Target, an M67 family metallopeptidase from the FCB group: MAARSRGVEMFDKAIWNAMFVHAQREYPAECCGIVTEDASGVQTIHPCENIQDKLHAADPETHPRTSRTAYRMNDMHVMKIQSEAEQAGGRIVAIYHSHIDVDAYFSQEDQDAATFFGEPTYPGVVYPIIPVKNARVDVGGEKVFQWRDSSSKFEEVEIR

Starting nanobody: EVQLVESGGGLVQPGGSLRLSCAASGFTFSKYDMSWVRQAPGKGLEWVATILSDGDMSDYVDSVKGRFTISRDNAKKSLYLQMNSLRAEDTAVYYCAKRYGYGAPGGLDYRGQGTLVTVSS

This is the structural model for those sequences.
Amino acid sequence: MAARSRGVEMFDKAIWNAMFVHAQREYPAECCGIVTEDASGVQTIHPCENIQDKLHAADPETHPRTSRTAYRMNDMHVMKIQSEAEQAGGRIVAIYHSHIDVDAYFSQEDQDAATFFGEPTYPGVVYPIIPVKNARVDVGGEKVFQWRDSSSKFEEVEIR
Amino acid sequence: EVQLVESGGGLVQPGGSLRLSCAASGFTFSKYDMSWVRQAPGKGLEWVATILSDGDMSDYVDSVKGRFTISRDNAKKSLYLQMNSLRAEDTAVYYCAKRYGYGAPGGLDYRGQGTLVTVSS
């Protein structure tokens, strides 16, 4: 993020804490959500519903994974968050989710889902992943991923 | 093999209307959200509209709200875009696109060849 490229703090401490609380509350389901930043640099977290279990229940053949290993947001809800942020002179700065009883990593499936015909769906947006192990957030295990034009893939970036 | 074939584009005057169609094959159409995206000459891709797999909900980029209507017929495996009150700024190649099944919002994995819409006085 341009305004926070000092390499010290990517998000306000309160924003990180809210992600952790959300991730722990949803265990053993993956949580997901959005962080926006307004024109003044004020960050707002938007916890989102993980609709993966609803998709699985409606059609387990097409959606064999549950919220324990996957997430899916309501795209229209995300579009409304984005539109409201832009009307306020801001933008989406992060799309976060949690992992359940495994480490943070950004798989090829995550890479594919975050692209649009080989380009990042949200240029410049970072993807925090928060591991929750044995019903507790693995503090310090979180990782953040961001698109790198040079490698044409998402790569882990420094969060401190 | 996933295939999406767009049709219905053409030359139209400002204020006119066109209806785009997209024929889908190679996947279970009724299980996926679908979108229209467009690319104006010399510009990047712009999302236009999305409709959920069962057709219950749809949404649009602000610039087309009230003028465009996305719809689908799951029995015919077809996606449609009714475009009314067309403006010169709507000139673009329009693509039908399939939503990726997991993960980050707005991920689209396939599109067709596109159909050209030209709005010119």

The site spanned helices and loops of the target, with charged R72 and D75 among hydrophobic residues such as M76, V78, F116 and F117. Residues are numbered sequentially along each chain, without an antibody numbering scheme. All structures and binding effects were computed rather than measured, and may be mistaken.

## Candidate 1: R99K, G107N

Predicted affinity for the R99K, G107N variant went down relative to the starting nanobody. In CDR3, R99 had rested against target R72 and formed a salt bridge with target D75, while G107 grazed target A113 and T115. The variant had no reliable pose. Lysine kept the charge, so arginine's shape or glycine's small size may have mattered.

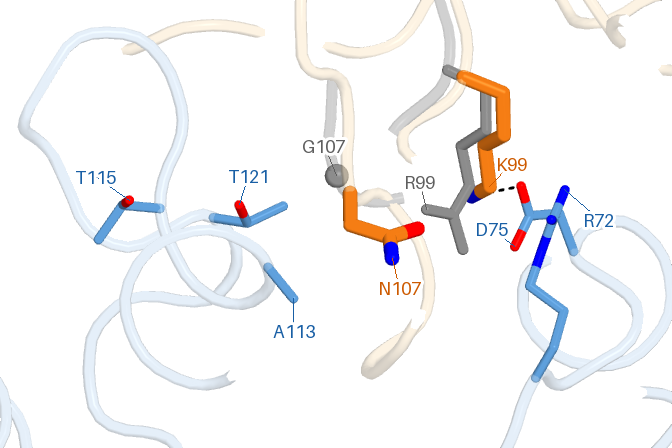
R99K and G107N, with old side chains gray, new ones orange, and target R72, D75, A113, T115 and T121 blue. Only one of the repeated predictions is pictured each time, with dashes for its possible hydrogen bonds; the text follows the consensus of the predictions, so the two can differ.

## Candidate 2: L52M, P105S

Following L52M and P105S, the nanobody was predicted to bind more weakly. L52 in CDR2 had touched target M76, and P105 in CDR3 had nestled among target M73, V78, I95 and Y122. No dependable complex emerged. Polar serine probably suited that hydrophobic patch poorly, though L52M may have contributed.

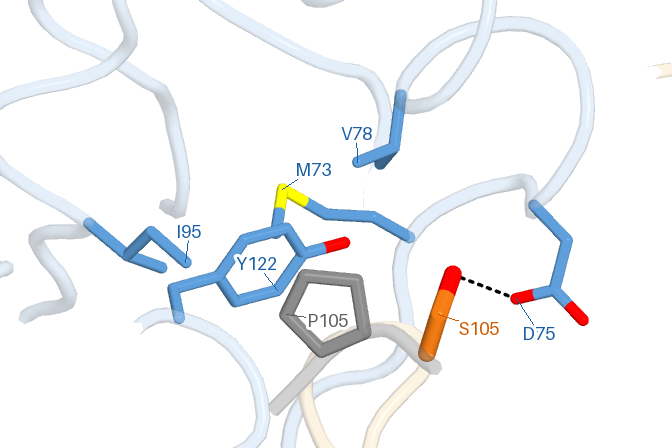
P105S beside target M73, D75, V78, I95 and Y122.

## Candidate 3: Y100S, P105T

Under Y100S and P105T, modelled affinity fell sharply. These CDR3 mutations removed the aromatic ring lying against target A113 and the proline in the hydrophobic patch, and the new placement was uncertain. Small hydroxyl side chains plausibly supplied too little nonpolar surface or loop rigidity.

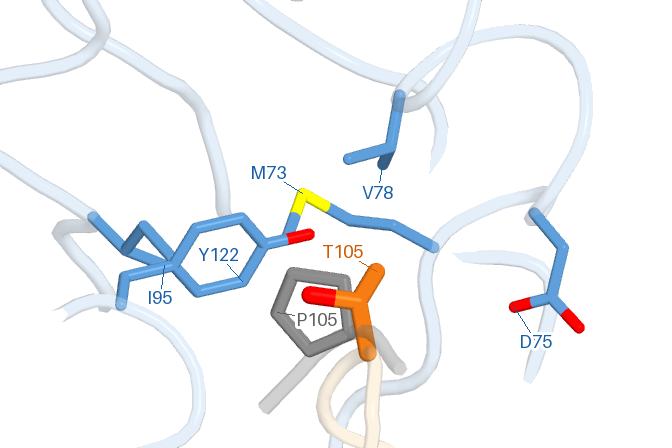
P105T with target M73, D75, V78, I95 and Y122.

## Candidate 4: G106S

The predicted change in binding for G106S was a large decrease. G106 in CDR3 had only brushed target D75 and T121, yet the variant could not be placed with confidence. Those light contacts did not explain the loss.

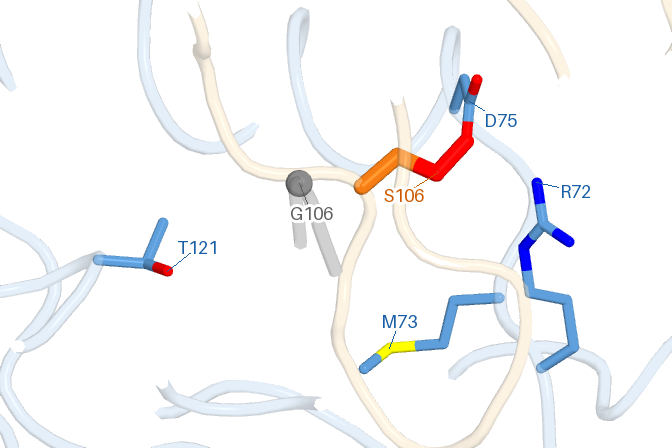
G106S near target R72, M73, D75 and T121.

## Candidate 5: Y32F, G101P

Predicted affinity for the Y32F, G101P variant went up, making it the current lead. In CDR1, F32 kept tyrosine's contact with target T62. In CDR3, G101 had skimmed target H63 and R72, whereas P101 made a backbone hydrogen bond to R72.

Nearby, binder G103 gained a backbone hydrogen bond with target M73. Binder A104 lost its bond to target Y71 but reached I95, and binder P105 traded target M73 and I95 for D75. Proline may have stiffened the loop in a useful shape, although neither mutation was tested alone.

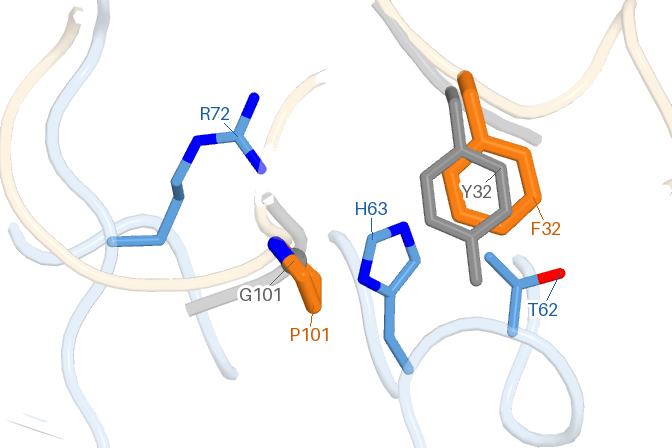
G101P and Y32F with target T62, H63 and R72.

## Candidate 6: G103Y

Following G103Y, the nanobody was expected to bind far more weakly than the current lead. G103 in CDR3 had hydrogen-bonded, backbone to backbone, with target Y71 and M73. In a different pose, Y103 lay against target K54 and L55 and bonded to their backbone. The original close approach probably left no room for a ring.

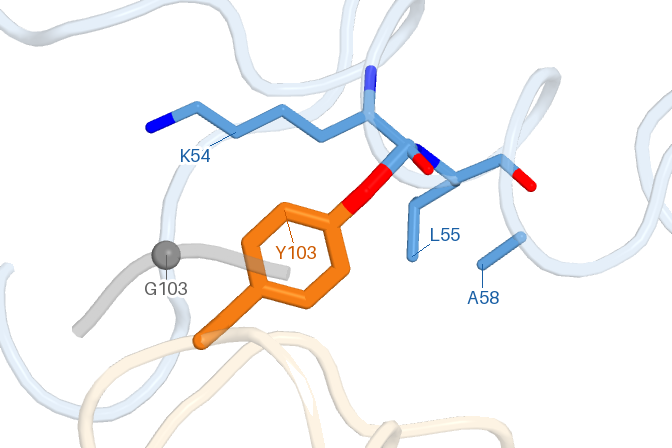
G103Y with target K54, L55 and A58, the old binder laid onto the new pose.

## Candidate 7: G107S, D109L

Under G107S and D109L, computed affinity dropped steeply. In CDR3, G107 had lightly touched target D112, A113, T115 and T121, of which serine kept only T121. Binder D109 had grazed target F117, while leucine found no stable partner. The pose shifted, separating binder L45 and A97 from target F117, and binder Y100 from target E109. The mutated positions may therefore have supported the loop's shape.

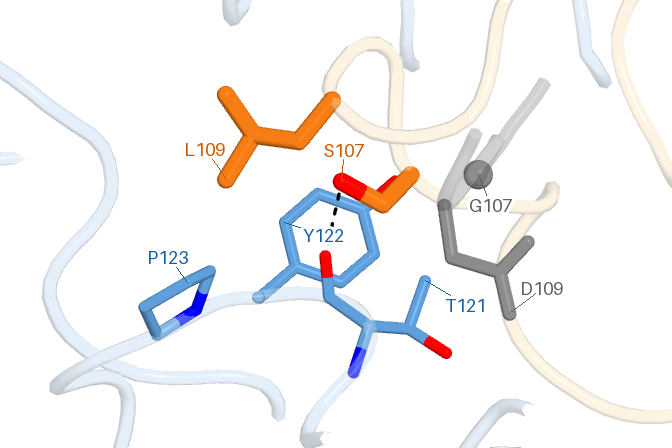
G107S and D109L with target T121, Y122 and P123, the old binder overlaid on the new pose.

## Candidate 8: F32Y, S58T

The predicted effect of F32Y with S58T was a large loss of binding. Restoring tyrosine in CDR1 came with loss of the target T62 contact, and T58 in CDR2 lacked serine's faint touch on target M76. Binder W47 gained target D75, but binder L45 and L52 lost target F117 and M76, respectively. Tyrosine had reached T62 in the starting design, so its hydroxyl alone seemed an incomplete explanation.

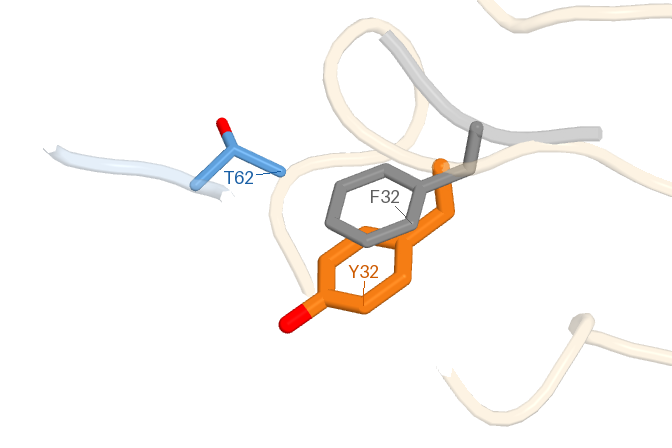
F32Y beside target T62.

## Candidate 9: S58T, Y102K

Predicted affinity for the S58T, Y102K variant went down markedly. Y102 in CDR3 had lain against target Q52, R65, A70 and E109. Lysine kept A70 and formed a salt bridge with E109, but brought positive charge close to R65. Binder Y100 also lost target E109. The bridge may not have repaid the lost aromatic packing, though T58, again without a steady contact, could have shared the blame.

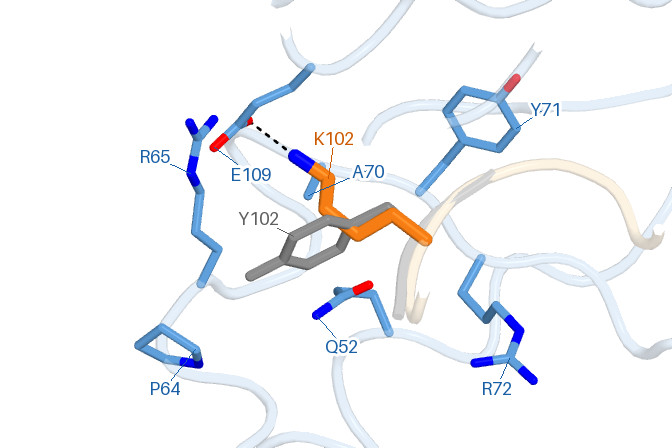
Y102K among target Q52, P64, R65, A70, Y71, R72 and E109.

## Candidate 10: G103L, L108D

Following G103L and L108D, modelled binding was much weaker. No trustworthy pose was obtained. Leucine may have crowded the CDR3 backbone pairing with target Y71 and M73, while aspartate put a charge where binder L108 had met the hydrophobic rings of target F116 and F117.

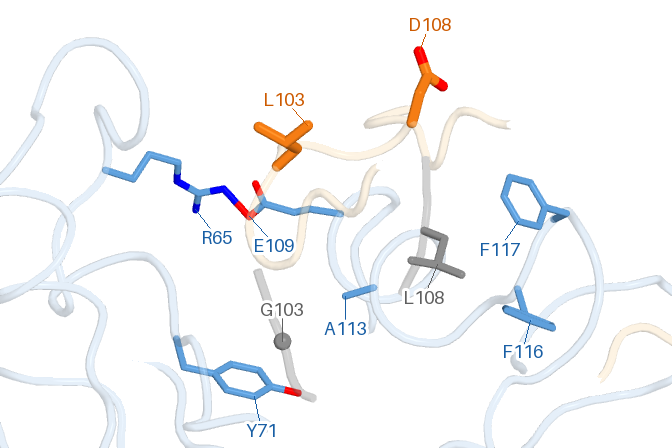
G103L and L108D laid onto the earlier pose, with target R65, Y71, E109, A113, F116 and F117.

## Candidate 11: G106K

Under G106K, predicted affinity rose, and the mutation joined the current lead. This CDR3 glycine had by then acquired a backbone hydrogen bond to target T121; lysine packed against that residue instead. Its long aliphatic stem may have offered surface that serine could not, although G106S had been tested on a different background.

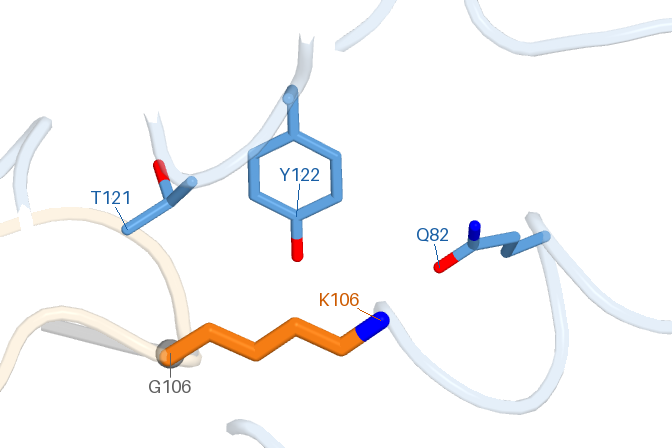
G106K with target Q82, T121 and Y122.

## Candidate 12: D33E, D56S

The computed change in binding for D33E with D56S was an increase, and both were carried forward. In the preceding lead, D33 in CDR1 had sat near the like charge of target D75. E33 remained near D75 but also packed against it and formed a salt bridge with target R72, as aspartate had in the starting design. Position 56 in CDR2 only brushed target M76 before and after. Glutamate's extra reach was a plausible cause, but was not isolated.

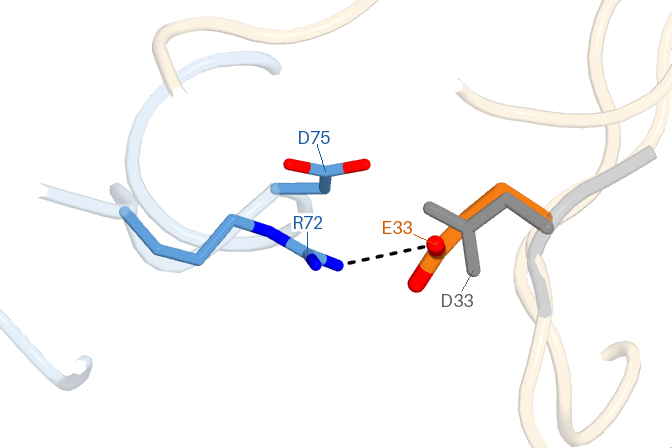
D33E beside target R72 and D75.

## Candidate 13: R99Q, Y100L

Predicted affinity for the R99Q, Y100L variant fell far below that of the current lead. In CDR3, Q99 hydrogen-bonded to target R72 and D75, avoiding arginine's repulsion with the former but giving up its salt bridge with the latter. L100 kept target D112 and A113 but lost E109. Despite some new contacts elsewhere, binder E33 lost its bridge to target R72, and binder Y102 left target Q52 and R65. Neutral hydrogen bonds may have been a poor substitute for the charge network.

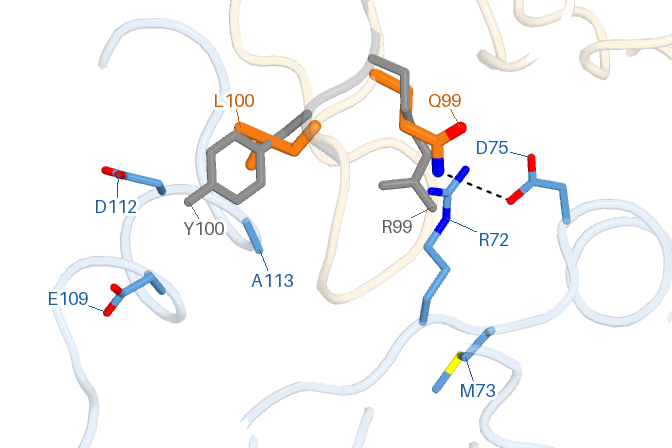
Y100L and R99Q with target R72, M73, D75, E109, D112 and A113.

## Candidate 14: M57L, R99S

Following M57L and R99S, the nanobody was predicted to bind far more weakly. M57 in CDR2 had stretched across target M76, M79 and K80, and binder R99 had paired with target D75. The new pose was unresolved. Serine could not supply that salt bridge, and branched leucine may have fitted less well than flexible methionine.

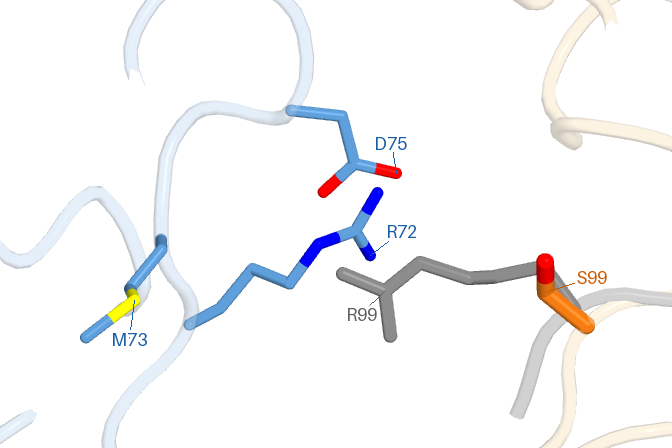
R99S laid onto the earlier pose, with target R72, M73 and D75.

## Candidate 15: P101G, Y102I

Under P101G and Y102I, expected affinity declined greatly. In CDR3, P101 had bonded to target R72, and Y102 had covered target Q52, R65, A70 and E109. With no reliable structure to inspect, a looser loop and the missing ring both remained possible causes.

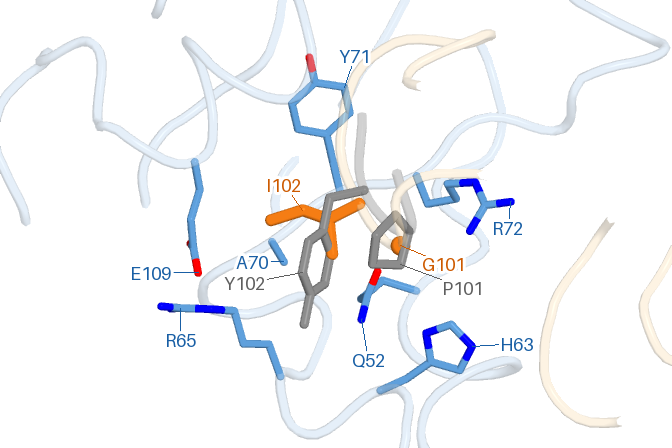
Y102I and P101G with target Q52, H63, R65, A70, Y71, R72 and E109.

## Candidate 16: M57V, Y102I

The predicted result of M57V with Y102I was a large decrease in binding. The variant had no well-defined pose. Valine probably lacked methionine's reach across target M76, M79 and K80, and isoleucine lacked the flat face that tyrosine had presented to target Q52 and R65. Their effects could not be separated.

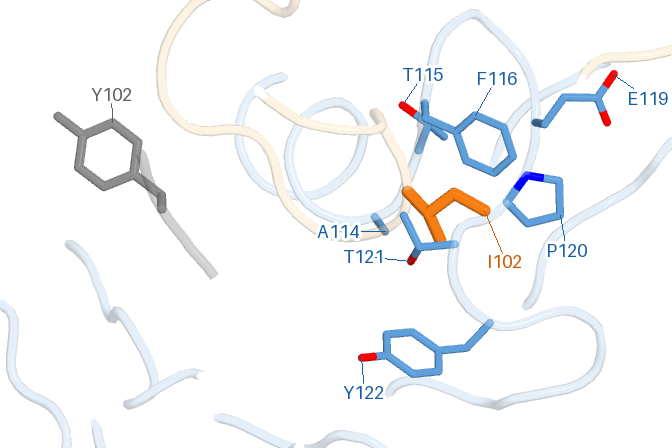
Y102I laid onto the earlier pose, with target A114, T115, F116, E119, P120, T121 and Y122.

## The resulting design

Candidate 12 was the best overall, carrying Y32F, D33E, D56S, G101P and G106K, and was predicted to bind far better than the starting nanobody.

Its sequence: EVQLVESGGGLVQPGGSLRLSCAASGFTFSKFEMSWVRQAPGKGLEWVATILSDGSMSDYVDSVKGRFTISRDNAKKSLYLQMNSLRAEDTAVYYCAKRYPYGAPKGLDYRGQGTLVTVSS

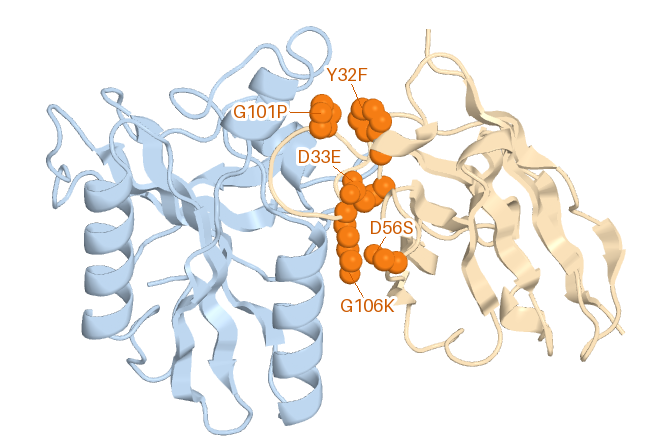
The whole final complex, with the target pale blue, the binder pale orange and side chains that differ from the start as orange spheres.

The predictions favored a CDR3 that laid its backbone along target Y71 to M73, with proline at 101 and glycine at 103. Binder A104 and P105 supplied compact nonpolar contacts with target I95 and V78. Tyrosines at binder 100 and 102 provided broad packing, and lysine at 106 reached target T121. The target's R72 and D75 were best matched by opposite charges, from binder E33 and R99.

Hydrophobic side chains completed the favored interface: binder F32 on target T62, binder L52 and M57 on target M76 and M79, and binder L108 with framework V37, L45 and W47 on target F116 and F117.

Single mutations argued against tyrosine at binder 103 and serine at 106. Paired mutations suggested, less directly, avoiding polar residues at 105, charge at 108, added side chains at 107, branched replacements at 57 or 58, and loss of R99 or of the rings at 100 and 102.